Side-chain changes in a minibinder against a Pseudoalteromonas lectin

Target lectin, possibly a single domain: MADFATYGWIKNSTNSTIVITGTHAVHGTWSQQPTPTKIKPGETSQFTQKDPTGAAYGSEGTISMLVVDESATTIGLKFQCGYAQDNYAKSSVDGSGIKVRIKAGSGDDGQSEMLAASWDEGVPGKGHPLYVTWEVLEA

Starting binder, 82 residues: HIMTKAEIEALIERIIKKVIKIPDENKLSFINYPEEDDEEEEDGDDEDETPEEREPKKKKFERKFRKILYELFEEQNEKKAQ

Predicted structure:
Amino acid sequence: MADFATYGWIKNSTNSTIVITGTHAVHGTWSQQPTPTKIKPGETSQFTQKDPTGAAYGSEGTISMLVVDESATTIGLKFQCGYAQDNYAKSSVDGSGIKVRIKAGSGDDGQSEMLAASWDEGVPGKGHPLYVTWEVLEA
Amino acid sequence: HIMTKAEIEALIERIIKKVIKIPDENKLSFINYPEEDDEEEEDGDDEDETPEEREPKKKKFERKFRKILYELFEEQNEKKAQ
């Protein structure tokens, strides 16, 4: 059985709580929505998005969230573990004082690869499943 | 610094305006905050009463989100006051 899921972690390394505000499964389904939805400083939220059975698309989704401080910075996360398309994981930041960095791995040893990777080293374009950590920190 | 109640309310209003636009523009579903539950039946009841497109999930999200923000900013004030 091929596993085209994306396993994701969102690590809050800021001094503010981060709140998940929205999710979208572009392809696939959420087997785990980002949990917790209120990510305290130092905490990590986890999600899993799986591919639809028999659909040959893989998983693709987006997450929106807010850094709860006076800046009201919002963050978007986008990711894909593609069946026929390349993998990707990205972030966007609307605000100041916040930076997001990414570690990723893919395949049978993908989680170990992610953990051993350097931040922002690149997201594997091939391989499944995809494992991604985004770390949110003050810039 | 410690925000006054008026400052917190103004900030929350600004945040809500910014955040509400994101799902509409990016087709995201508003998150459901299960930690705010005990409201069980609320999902069904709210949906039944107002088939109007402009309110259902967005208004429920707004209500819960506003409560979450207020509590978090009050916690920040409490921490700074210690």

The site spans the target's strand from Val19 to Ala25, strand residues such as Leu66 and Thr74, and nearby loops. The binder covers it with two helices and the loop between them. All structures and outcomes here are computed: a prediction, not an assay, decides each verdict.

The first round makes Ile15Met and Val19Leu in the binder's first helix, where Ile15 touches target Leu66 and Ala72, and Val19 touches target Thr21. The pair is predicted to reduce affinity. Both keep their partners and Met15 also reaches target Val68, but binder Gln76 loses its hydrogen bond to that residue's backbone. Longer side chains may fit less neatly here. Neither is kept.

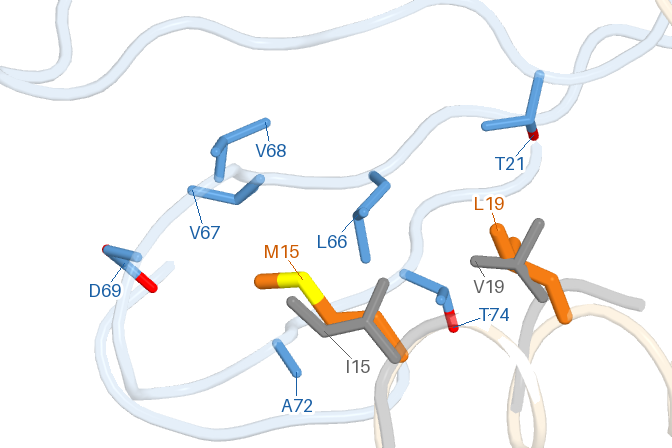
Ile15Met and Val19Leu near target Thr21, Leu66, Val68 and Ala72, with old side chains gray, new ones orange and target residues blue. Only one of the repeated predictions is pictured each time, with dashes for its possible hydrogen bonds; the text follows the consensus of the predictions, so the two can differ.

Next is Tyr33Phe in the binder's loop. The tyrosine lies against target Val19 and Thr37 and hydrogen-bonds to the backbone of target Ile20. Modelled binding is essentially unchanged. Phenylalanine keeps the packing without the bond, suggesting that the hydroxyl adds little. Tyrosine stays.

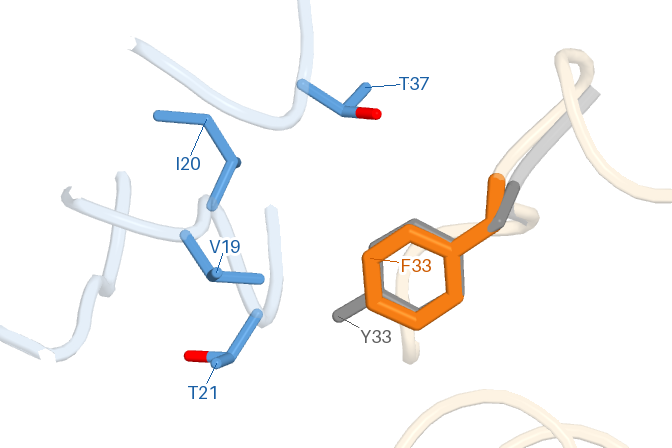
Tyr33Phe beside target Val19, Ile20 and Thr37.

Phe65Tyr adds a hydroxyl to a ring in the second helix that rests on target Val19, Thr21 and Leu66. In silico, this looks like a large downgrade. The binder repositions, Tyr65 only grazes Thr21, and the loop's backbone pairing slips from target Thr23 to Thr21. A hydroxyl is probably hard to accommodate on this largely nonpolar patch. The change is dropped.

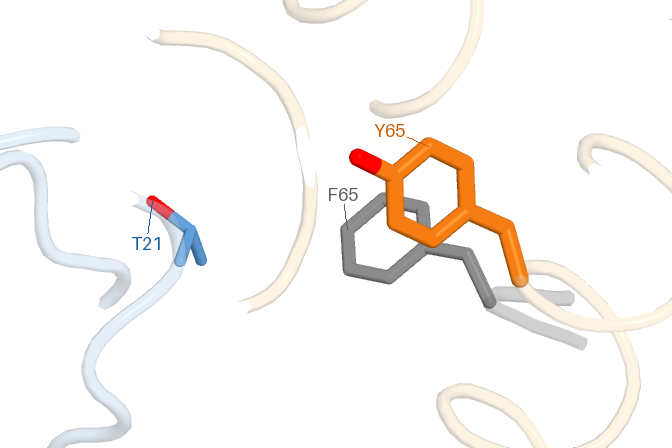
Phe65Tyr near target Thr21, with the models superimposed.

His1Tyr comes with Leu69Phe. Binder His1 brushes target Glu70, while Leu69, in the second helix, contacts target Val68. Predicted affinity falls sharply, and the model cannot place the binder reliably. A ring at 69 may crowd the interface, but the changes cannot be separated, and both are discarded.

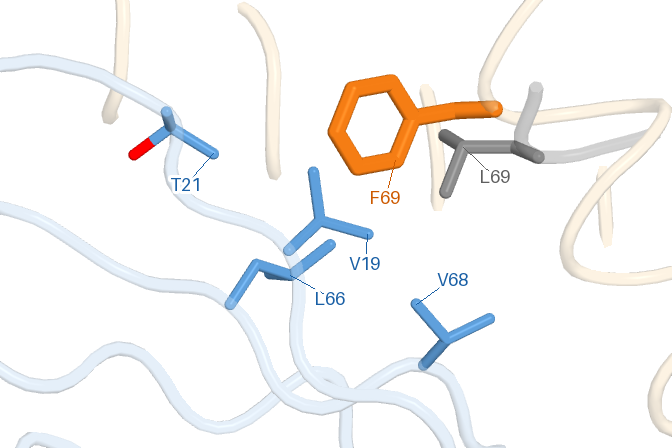
Leu69Phe near target Leu66 and Val68.

Ile31Leu and Phe73Arg follow. Loop residue Ile31 touches target Ile20, Thr21 and Thr37 and pairs its backbone with Thr21; Phe73, in the second helix, covers target Val68 and Asp69. The prediction is a steep decline from the best design so far, again without a dependable placement. Putting a charge against Val68 could be costly, though either change might be responsible. Neither is retained.

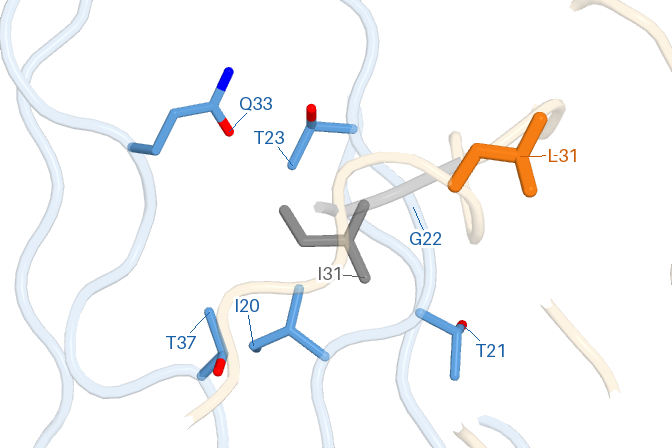
Ile31Leu near target Ile20, Thr21 and Thr37, overlaid on the earlier design's pose.

Phe61Ala removes a second-helix ring that leans on target Thr21. This is predicted to reduce affinity. Alanine makes no lasting contact, and the binder's loop loses its hold on target Thr23, so the ring may also brace that loop. Phe61 stays.

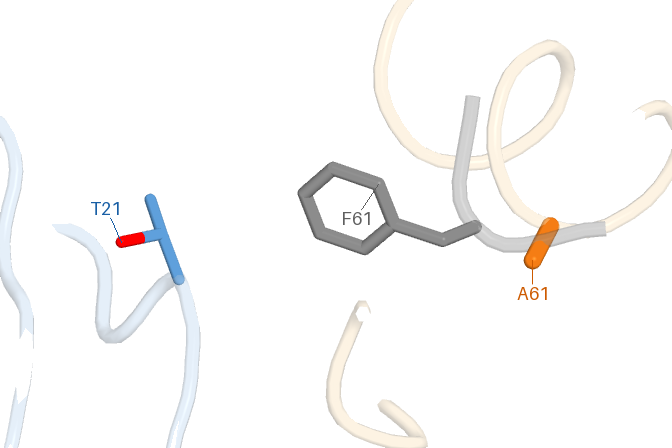
Phe61Ala beside target Thr21.

Tyr33Leu is paired with Glu35Met. Binder Tyr33 engages target Val19, Ile20 and Thr37, while nearby Glu35 skims target Thr37 and Lys38. Modelled binding is greatly weakened. The binder moves, Leu33 ends up against target Thr21, Met35 finds no stable partner, and the pairing with target Thr23 disappears. Since phenylalanine is tolerated at 33, losing the ring is a plausible but unisolated cause. Both are dropped.

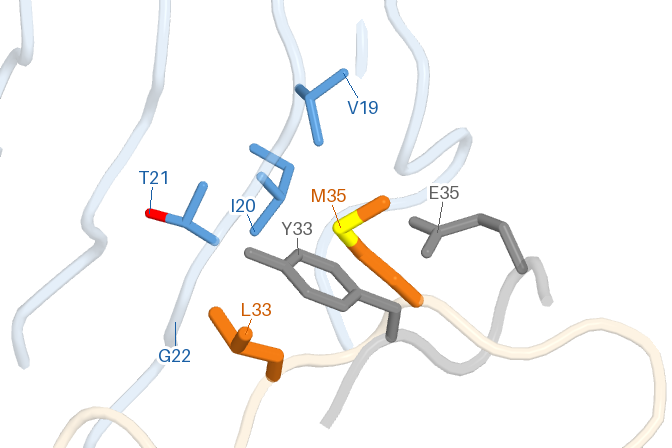
Tyr33Leu and Glu35Met, with target Val19 to Gly22 drawn and the models superimposed.

Leu28Gln and Asp45Glu both lie in the loop. Leu28 touches target Thr23 and His24; Asp45 has no regular partner. Computationally, this looks like an upgrade. Gln28 keeps those contacts, adds target Gly22 and hydrogen-bonds to target Thr62 and Ser64, while Glu45 remains unengaged. An amide meeting the target's hydroxyls is the likelier explanation, though it is not tested alone. Both changes are carried forward.

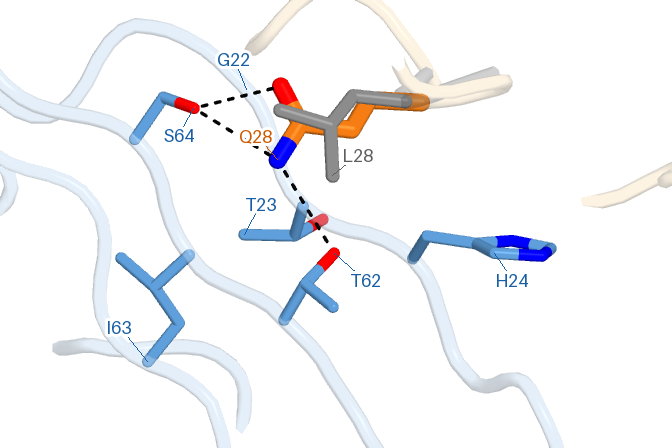
Leu28Gln among target Gly22, Thr23, His24, Thr62 and Ser64.

Tyr33Phe returns on this new background, where the tyrosine still contacts target Val19, Ile20 and Thr37. Predicted affinity stays level. Again the packing survives and the bond to Ile20 goes, so the hydroxyl seems dispensable. Tyr33 remains.

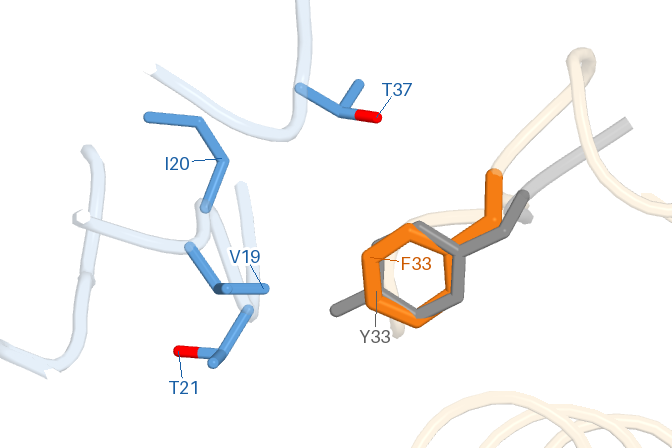
Tyr33Phe with target Val19, Ile20 and Thr37.

Ser29His alters a loop residue whose backbone pairs with target Thr23. The prediction shows no real departure from the best design so far. Histidine makes the same bond, which needs only main-chain atoms and probably explains the tolerance. Serine stays.

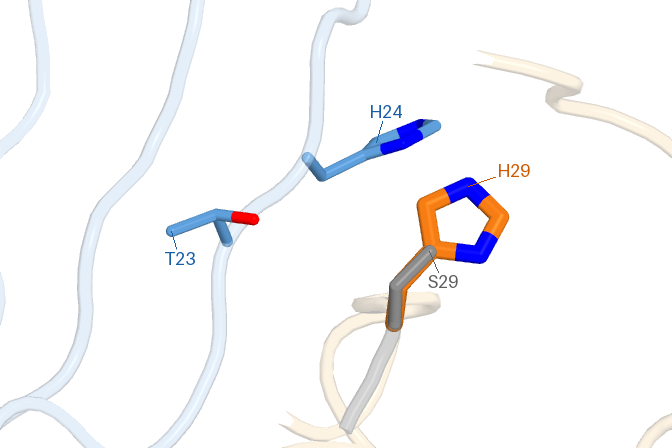
Ser29His beside target Thr23 and His24.

Lys27Gly accompanies Phe65Leu. The backbone of loop residue Lys27 bonds to target His24, and Phe65 covers target Val19, Thr21 and Leu66. The pair is predicted to be affinity-neutral. Gly27 preserves its bond, but Leu65 only brushes Val19, and binder Ile31 loses its backbone bond to Thr21. The contacts do not explain why these losses cost so little. Neither change is adopted.

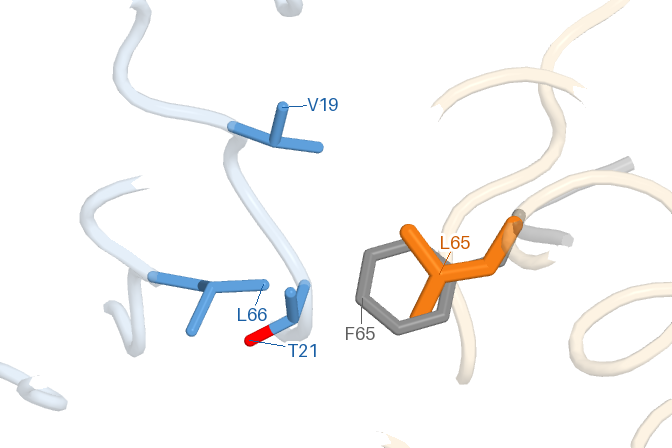
Phe65Leu near target Val19, Thr21 and Leu66.

Phe73Ile replaces the binder ring lying over target Val68 and Asp69. Modelled binding is weakened. Isoleucine reaches only Val68, suggesting that the broad ring covers this target loop better. Phe73 stays.

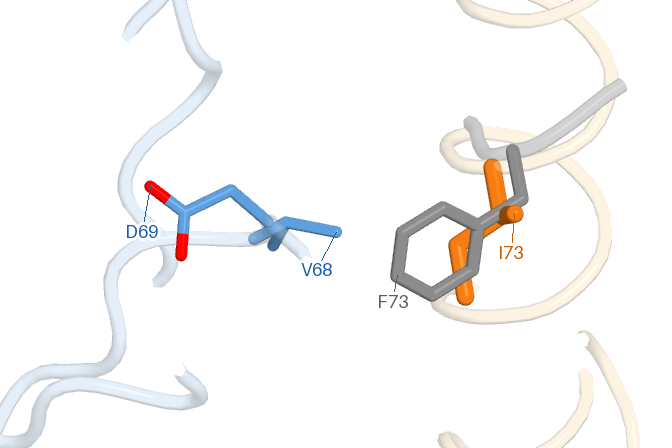
Phe73Ile beside target Val68 and Asp69.

Pro23Leu changes a residue at the end of the first helix that only grazes target Thr21. In silico, it looks like an upgrade. Leu23 settles against target Thr21 and Gly22, plausibly filling the space that glycine leaves open. The gain comes although binder Arg14 loses its bond to the backbone of target Glu70, and binder Glu36 its salt bridge to target Lys38. Leu23 is carried forward.

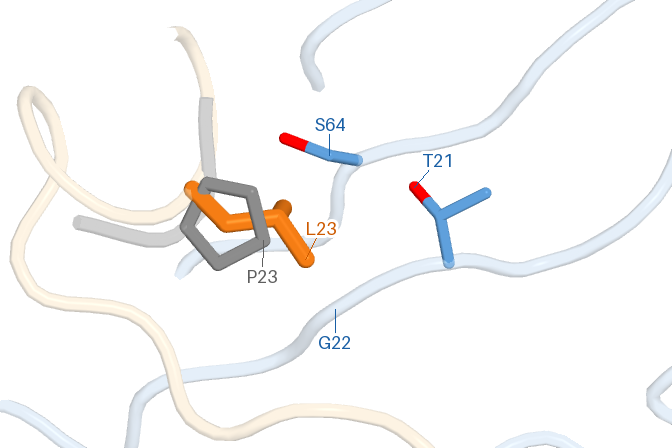
Pro23Leu near target Thr21, Gly22 and Ser64.

Lys18Gln is combined with Phe61Leu. In the first helix, Lys18 touches target Thr74, bonds to the backbone of Ala72 and forms a salt bridge with Asp94; Phe61 rests on target Thr21. Predicted affinity falls. Gln18 keeps only Thr74, Leu61 makes no stable contact, and binder Leu23 comes off the strand. The lost charge and the lost ring could each contribute. Both changes are discarded.

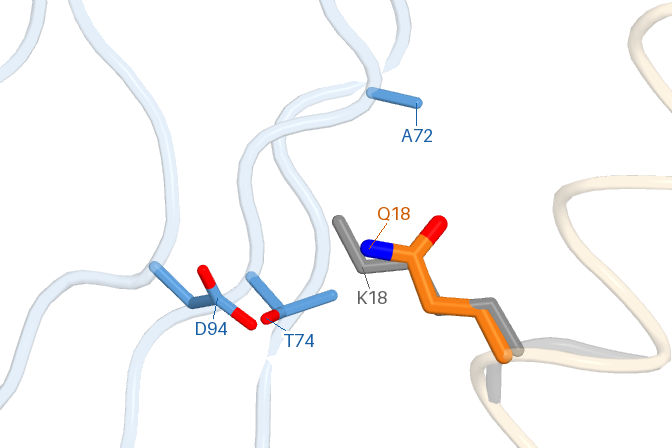
Lys18Gln near target Ala72, Thr74 and Asp94.

Phe61Asn and Phe65Val replace the binder rings that meet at target Thr21, with Phe65 also covering target Val19 and Leu66. The prediction is a decline from the best design so far. Neither new residue holds the target, and binder Ser29 unpairs from target Thr23. Small gains elsewhere apparently cannot replace this packing, and both rings stay.

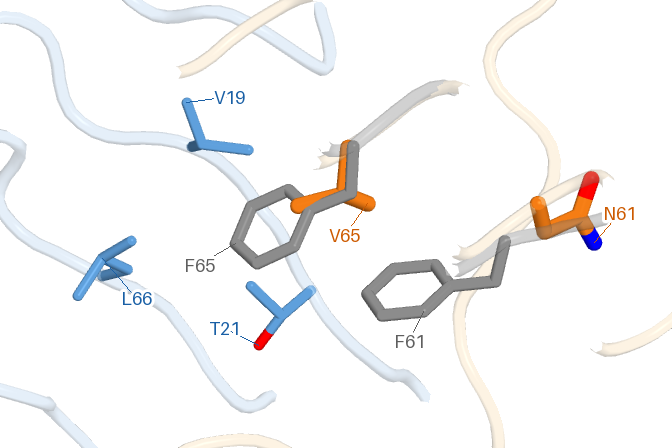
Phe61Asn and Phe65Val near target Val19, Thr21 and Leu66.

Ile31Met alters the loop residue now touching target Ile20, Thr21, Gly22 and Thr37. It is predicted to be affinity-neutral. Methionine loses Gly22 but keeps the rest, including the backbone bond to Thr21, so a flexible hydrophobic chain seems adequate. Isoleucine stays.

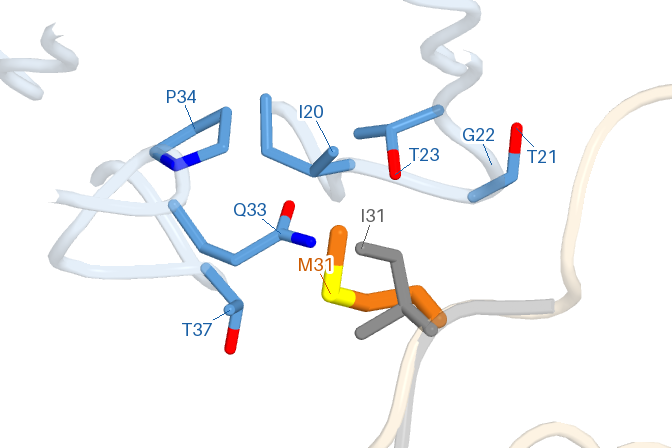
Ile31Met among target Ile20, Thr21, Gly22 and Thr37.

The best design overall carries Pro23Leu, Leu28Gln and Asp45Glu: HIMTKAEIEALIERIIKKVIKILDENKQSFINYPEEDDEEEEDGEDEDETPEEREPKKKKFERKFRKILYELFEEQNEKKAQ

It is predicted to bind far better than the start, with a confidently modelled interface. In this model, binder Glu45 also hydrogen-bonds to target His24, Trp30 and the backbone of Ala25, although its own contribution is untested.

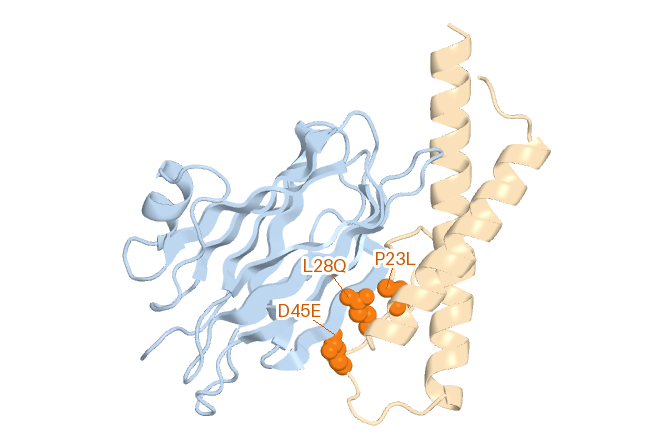
The final complex, with the target pale blue, the binder pale orange and the changed side chains as orange spheres.

Against this target, the predictions favor nonpolar cover around Thr21, supplied by binder Leu23, Phe61 and a hydrophobic residue at 31, with the loop's backbone paired to target Thr23. They favor a ring at binder 33, phenylalanine at 73 over target Val68 and Asp69, and a nonpolar side chain at 65. Polar groups appear useful where partners await: binder Gln28 by target Thr62 and Ser64, and perhaps Lys18 by target Asp94. Binder 29 tolerates serine or histidine. The predictions argue against tyrosine at 65 and against shrinking 61 or 73 and, less certainly because these were paired changes, against extra bulk at 15, 19 or 69.